The target was the bacterial addiction module toxin RelE: MEFIETPTFTRLILELLTDDEYRELQNLLIEDPERGEIIKGGGGIRKVRYALPGRGKSGGIRVIYYLVAKESQILMLLAYPKSRKDNLTDRETAILRSIVKEL

The starting binder was a 123-residue nanobody, numbered here sequentially along the chain: QVQLQESGGGLVQAGGSLRLSCAASERTVESLSVGWFRQAPGREREFLAQILALVDNTYYAESVKDRTTISRDNAKNTVYLEMNNLNADDTGIYFCAAQRLPKAGPLDDYDYWGQGTQVTVSS

Folding the sequences together gives this model.
Amino acid sequence: MEFIETPTFTRLILELLTDDEYRELQNLLIEDPERGEIIKGGGGIRKVRYALPGRGKSGGIRVIYYLVAKESQILMLLAYPKSRKDNLTDRETAILRSIVKEL
Amino acid sequence: QVQLQESGGGLVQAGGSLRLSCAASERTVESLSVGWFRQAPGREREFLAQILALVDNTYYAESVKDRTTISRDNAKNTVYLEMNNLNADDTGIYFCAAQRLPKAGPLDDYDYWGQGTQVTVSS
């Protein structure tokens, strides 16, 4: 399984997770790539929750990703803390859809 | 293919301000991570500021963060760099650059570059 990151994701994940926490998230997605729920209107993008058990319970994050099952690839698109928002706007969803359609 | 075009350079008095524009084509600037750089004669290209795709997060080089602002105007498909309190050390060619999405390389690599715009600060 190959993980491919957007520059936005790379920057955000460095601020949100330690290397060990990010490795754990990657392992969860390797075990079940369809773990995240499909985001309506996103052209197949998924949202998965990741809890920060060593960091307090309100410190969870959301990760937006796209599974390219045919190529055994996971595209890591966006991450954000739960406290900031839970759902993407329609505009954000449309932009992400356009990004994954170019693949 | 993303194409980037800088504008707004020229001669500026010391203590003055600049506002540079980076107009993008072929893709919406919301889907691009855009950075600004500058290069003085005989020096290496220097990172100034970045605005991330999809979010409004911005990052600045420590040397300029107190007087620099990067912003995005989606309606004009343009990213701006504003810098105040200019001095002679700010003279150089200013470039905007964008990162390919998805990116399969180092975080600090930029794939598309504008031609650059000259800024000259006079005393």

The site was largely helical. The binder's CDR1 lay against target R91, I95 and I99, and its CDR2 spanned target T8, R11, E15, I95 and L96. CDR3 ran along target I4 to P7 and reached the target's C-terminal L103. Nothing was measured, and all structures and effects described here came from a predictive model.

In step 1, L101->F + P102->L in CDR3 was predicted to make binding stronger than in the starting design. Binder L101 had rested on target T6 and P7, whereas F101 reached target T6, T8, L77, L78, L96 and I99. Binder L102 kept the proline's contact with target L103 and exchanged target I4 for I99. In CDR2, binder L54 gained target L78, although the backbone of binder A53 lost its hydrogen bond to target T8. Fuller burial of a mostly hydrophobic pocket probably explained the gain, but the substitutions were not tested separately. The pair became the running best.

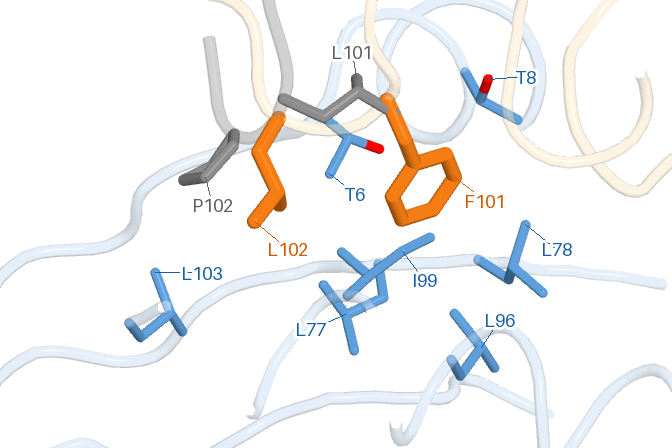
L101->F + P102->L, with old side chains in gray, new ones in orange and target residues, including L77, L78, L96, I99 and L103, in blue. Only one of the repeated predictions is pictured each time, with dashes for its possible hydrogen bonds; some don't hold up in repeat predictions, and the text doesn't count them.

In step 2, the A104->R variant was predicted to associate with the target about as readily as the running best. The CDR3 alanine had made no persistent contact, and the arginine lay against target I4. That nonpolar residue offered no partner for the charge, which may be why the added contact brought no clear benefit. The substitution was not kept.

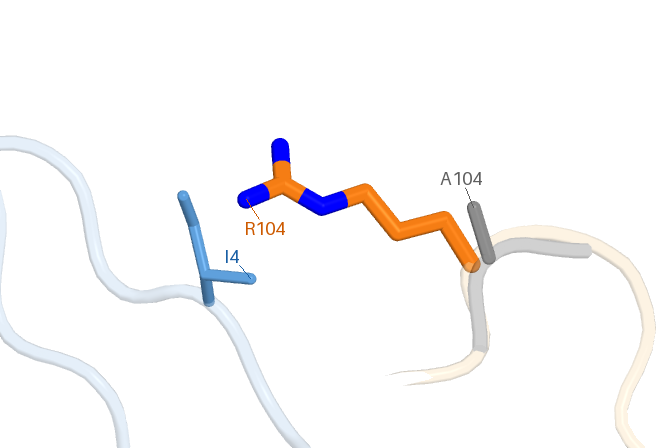
A104->R beside target I4.

In step 3, the modelled interface after V55->A was much more stable. Binder V55, in CDR2, had packed against target L12, while the alanine only grazed target T8 and L12. The backbone hydrogen bond from binder A53 to target T8 returned. The branched valine had plausibly crowded the loop, and trimming it let the backbone settle against the helix. This variant became the running best.

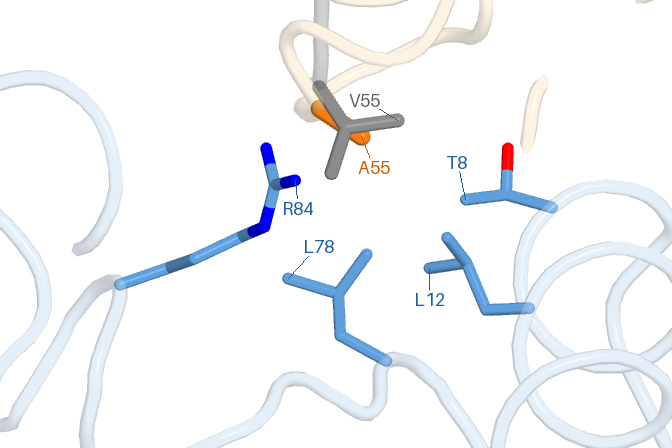
V55->A with target T8, L12, L78 and R84.

In step 4, F101->Y + L102->H made predicted binding much weaker. The tyrosine lost the phenylalanine's contacts with target T8, L77, L78 and L96, lying instead against T6, L75, I99 and L103 and hydrogen bonding to the I99 backbone. The histidine gave up the leucine's packing on target I99 and L103 and formed a backbone-to-backbone hydrogen bond with target E5. These polar contacts apparently did not repay the lost hydrophobic burial, and the pair was discarded.

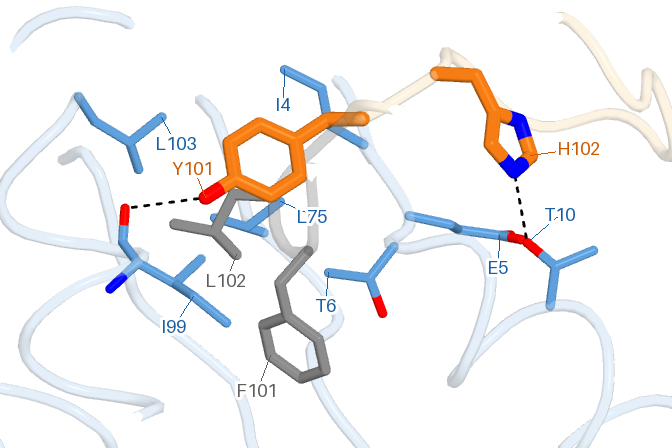
F101->Y + L102->H with target E5, T6, L75, I99 and L103, the old binder laid onto the new pose.

In step 5, the R100->F + F101->Q variant was expected to associate less readily than the running best. Binder residue 100 only brushed target P7, before and after. Binder Q101 hydrogen bonded to target T8 and still touched T6 and I99, but no longer reached L77, L78 or L96. A polar amide was probably a poor replacement for a ring among these leucines. Neither substitution was kept.

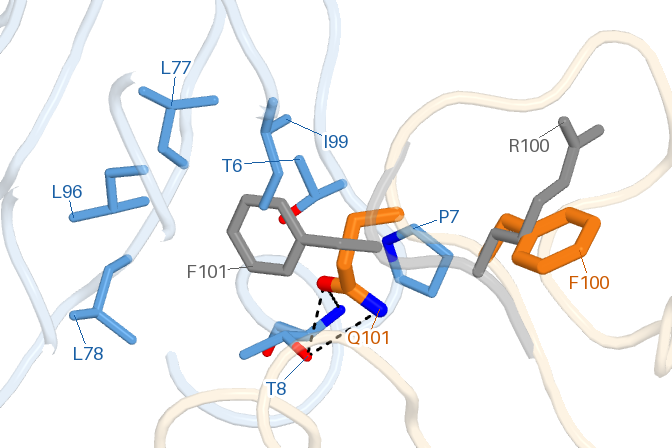
R100->F + F101->Q with target P7, T8, L77, L78 and L96.

In step 6, the computed interface after F101->Y + L102->Y was less stable. This time binder Y101 retained most of the pocket and hydrogen bonded to the backbone of target L77, although both it and binder L54 lost target L78. Binder Y102 kept target L103 but traded I99 for L75. The loss was smaller than with histidine at 102, suggesting that the two positions adjusted to each other. The running best was unchanged.

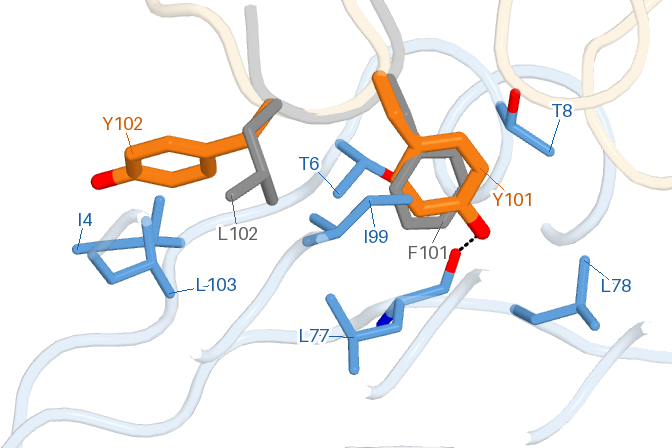
F101->Y + L102->Y with target T6, T8, L77, L78, I99 and L103.

In step 7, S31->P in CDR1 was predicted to make binding much weaker. The serine had only skimmed target I95 and I99, and the proline made no lasting contact. The pose shifted, with binder A53 moving its backbone hydrogen bond from target T8 to R91, binder L52 leaving target L12 and binder L54 leaving target L78. Proline restricts the backbone, so a reshaped CDR1 may have displaced CDR2. The serine stayed.

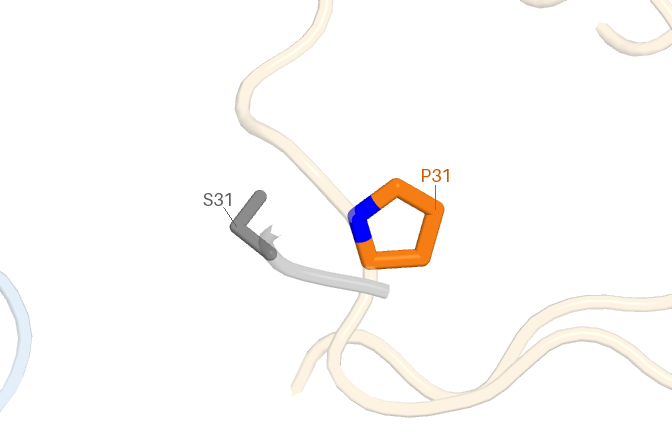
S31->P, with the old binder laid onto the new pose and no target residue near enough to be drawn.

In step 8, the L54->Y + L102->Y variant was predicted to associate far less readily than the running best. Binder L54 had nestled against target L78, I95 and L96, and binder L102 against target I99 and L103. The variant could not be placed reliably, so its new contacts were unknown. Since Y102 had allowed a defined pose in step 6, crowding at 54 was a possible but unproven cause. The pair was dropped.

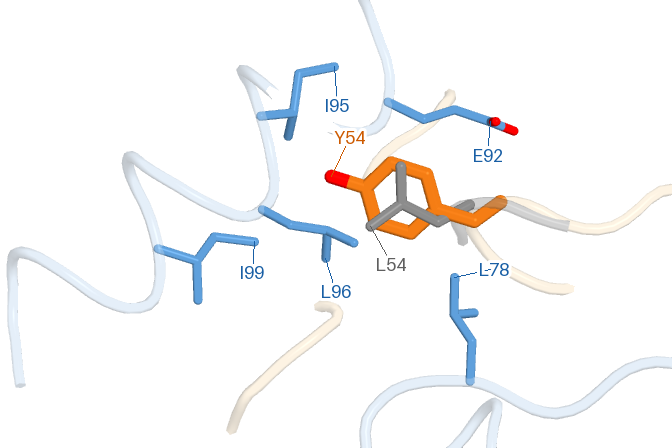
L54->Y with target L78, E92, I95, L96 and I99.

In step 9, the modelled interface after Q99->F + R100->L was more stable. Both original CDR3 residues had only grazed target P7. Binder F99 now packed against it, while binder L100 made no consistent contact and binder L107 lost its contact with target R11. Aromatic rings pack well on proline, which offered a likely explanation, although an indirect contribution from L100 could not be excluded. Both substitutions entered the running best.

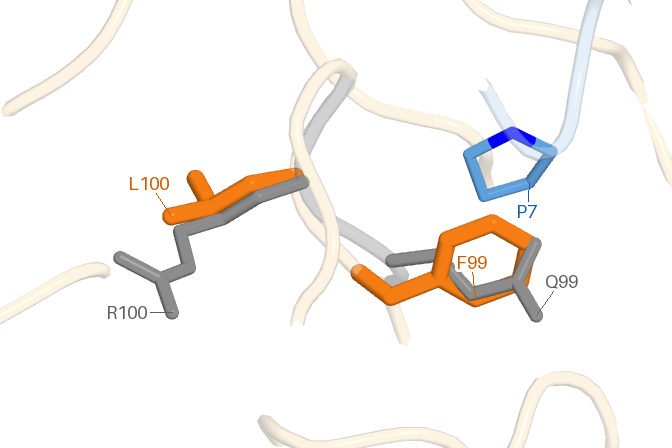
Q99->F + R100->L beside target P7.

In step 10, F99->M + F101->S made predicted binding much weaker. Binder M99 preserved the packing on target P7, but binder S101 made only glancing contact with target T6 and P7. The small polar side chain presumably left empty the pocket that the phenylalanine had filled. The pair was not kept.

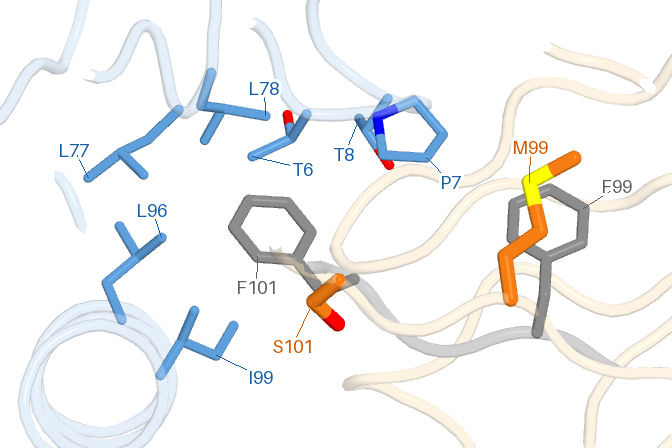
F99->M + F101->S with target T6, P7, L77, L78, L96 and I99.

In step 11, the A53->K + L102->V variant was expected to associate far less readily than the running best. Binder A53 had supplied the backbone hydrogen bond to target T8, and binder L102 had covered target I99 and L103. No dependable pose emerged, so contacts could not show whether the long, charged lysine, the shorter valine or both were responsible. The running best stood.

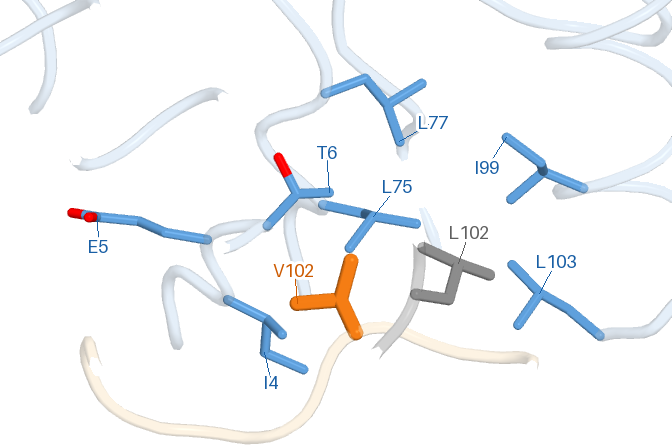
L102->V with target I4, L75, L77, I99 and L103.

In step 12, the computed interface after F99->M + F101->I was much less stable. Binder M99 again lay on target P7. Binder I101 kept target T6 and I99 but lost T8, L77, L78 and L96, and binder L54 also parted from target L78. Hydrophobicity alone seemed insufficient at 101, where a branched side chain lacked the ring's reach. Both substitutions were discarded.

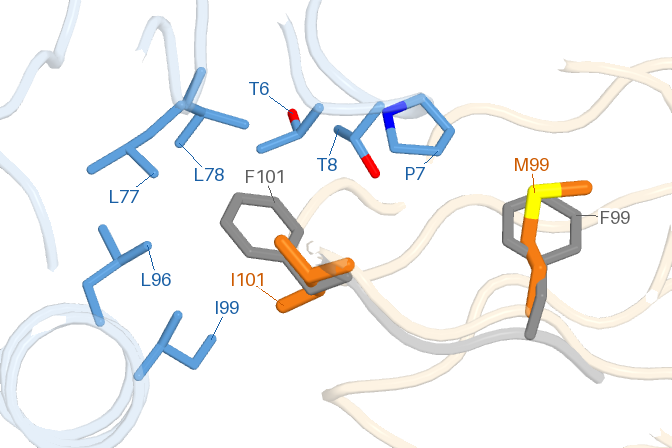
F99->M + F101->I with target T6, P7, L77, L78, L96 and I99.

In step 13, L52->V + F101->I was predicted to make binding much weaker. Binder L52 had packed on target T8, R11 and L12, whereas the valine only brushed T8 and R11. Of the pocket residues, binder I101 retained just target I99. Binder A53 lost its hydrogen bond to target T8, and binder F99 left target P7. Shortening side chains in both CDR2 and CDR3 probably loosened the fit, and the pair was not kept.

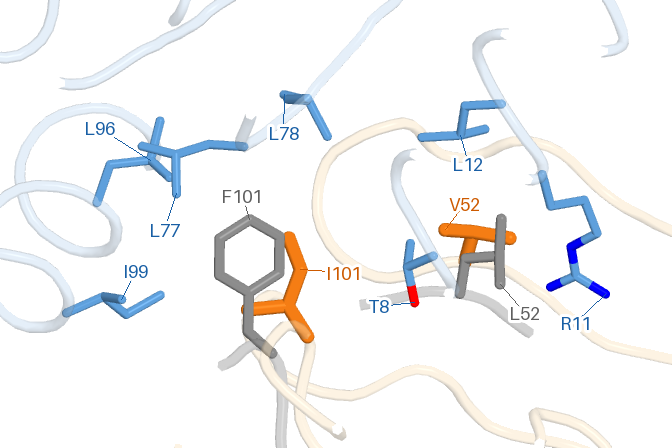
L52->V + F101->I with target T8, R11, L12, L77, L78 and I99.

In step 14, the L54->R variant was predicted to associate far less readily than the running best. The model found no reliable pose once the leucine against target L78, I95 and L96 was replaced. Together with step 8, this suggested that the nonpolar patch suited a compact aliphatic residue better than a larger one with a polar or charged tip. The leucine stayed.

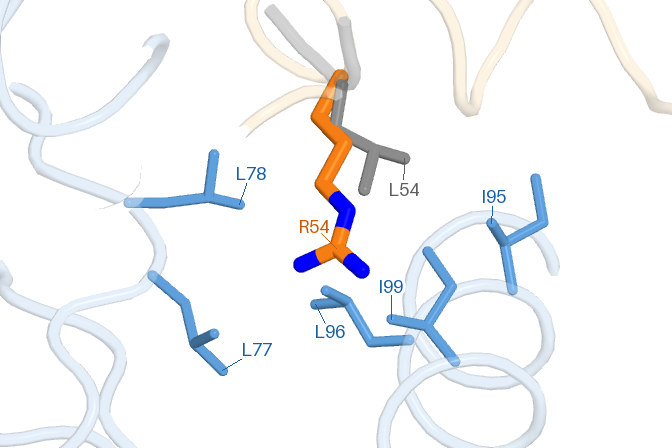
L54->R with target L77, L78, I95, L96 and I99, the variant laid onto the earlier design's pose.

In step 15, the modelled interface after S31->Y was much less stable. Unlike the serine, which had scarcely reached the helix, the tyrosine packed on target I95 and hydrogen bonded to target S98. However, binder Q50 lost its hydrogen bond to target R11, and binder K103 left target P7. The bulky ring may have won its local contacts by straining the fit elsewhere. It was not kept.

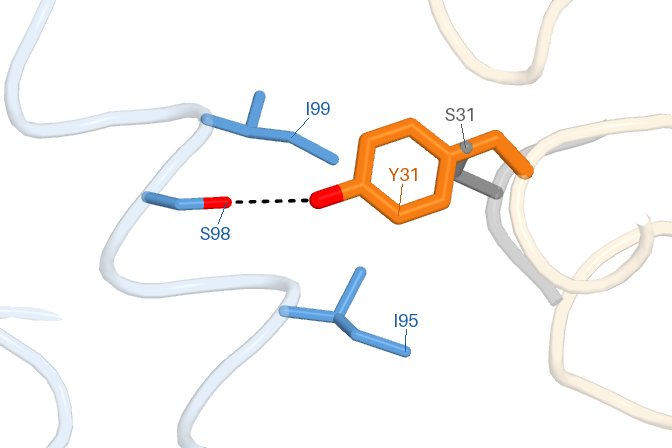
S31->Y with target I95, S98 and I99.

In step 16, S31->A + L107->D made predicted binding little different. Binder A31 skimmed target I95 and I99 as the serine had, and binder D107, in CDR3, touched target P7 as the leucine had. Position 31 thus appeared to accept another small residue, and 107 to tolerate a charge. The running best was retained.

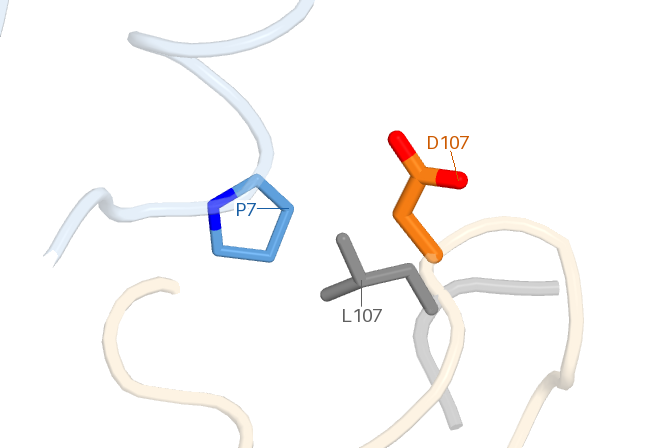
L107->D beside target P7.

The best design overall was that of step 9, carrying V55->A + Q99->F + R100->L + L101->F + P102->L. Its interface was modelled with confidence, and it was predicted to bind far more strongly than the starting design.

Its sequence was: QVQLQESGGGLVQAGGSLRLSCAASERTVESLSVGWFRQAPGREREFLAQILALADNTYYAESVKDRTTISRDNAKNTVYLEMNNLNADDTGIYFCAAFLFLKAGPLDDYDYWGQGTQVTVSS

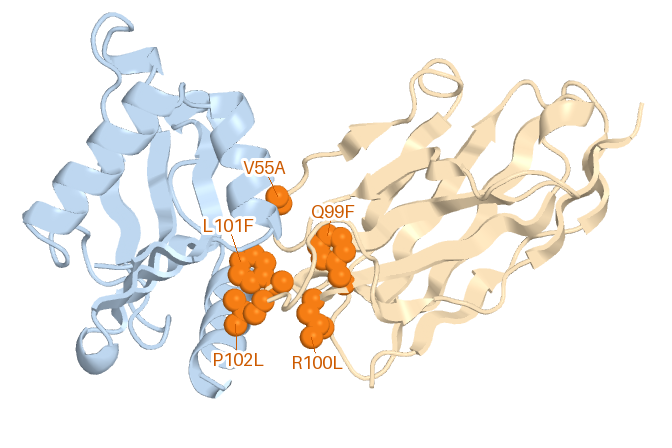
The whole final complex, with the target in pale blue, the binder in pale orange and side chains that differ from the start as orange spheres.

Taken together, the predictions favored a hydrophobic core of contacts. Binder F101 filled the pocket between target T6, T8, L77, L78, L96 and I99, flanked by binder L54 on target L78, I95 and L96 and binder L102 on target I99 and L103. Binder F99 covered target P7, and binder L52 lay along target T8, R11 and L12. Polar contacts bordered this core in the best design, with binder T28 and E30 meeting target R91, binder Q50 meeting target R11, and binder N57 and Y59 meeting target E15, although these positions were never varied.

The predictions also favored small residues at binder positions 31 and 55, and a CDR2 backbone able to hydrogen bond from A53 to target T8. Binder positions 104 and 107 appeared permissive. They disfavored proline or a bulky ring at binder 31 and arginine at binder 54. Every variant that replaced binder F101 or L102 also fared worse, though always with a second substitution present. On this surface, the model preferred well-fitted nonpolar packing to extra hydrogen bonds gained at its expense.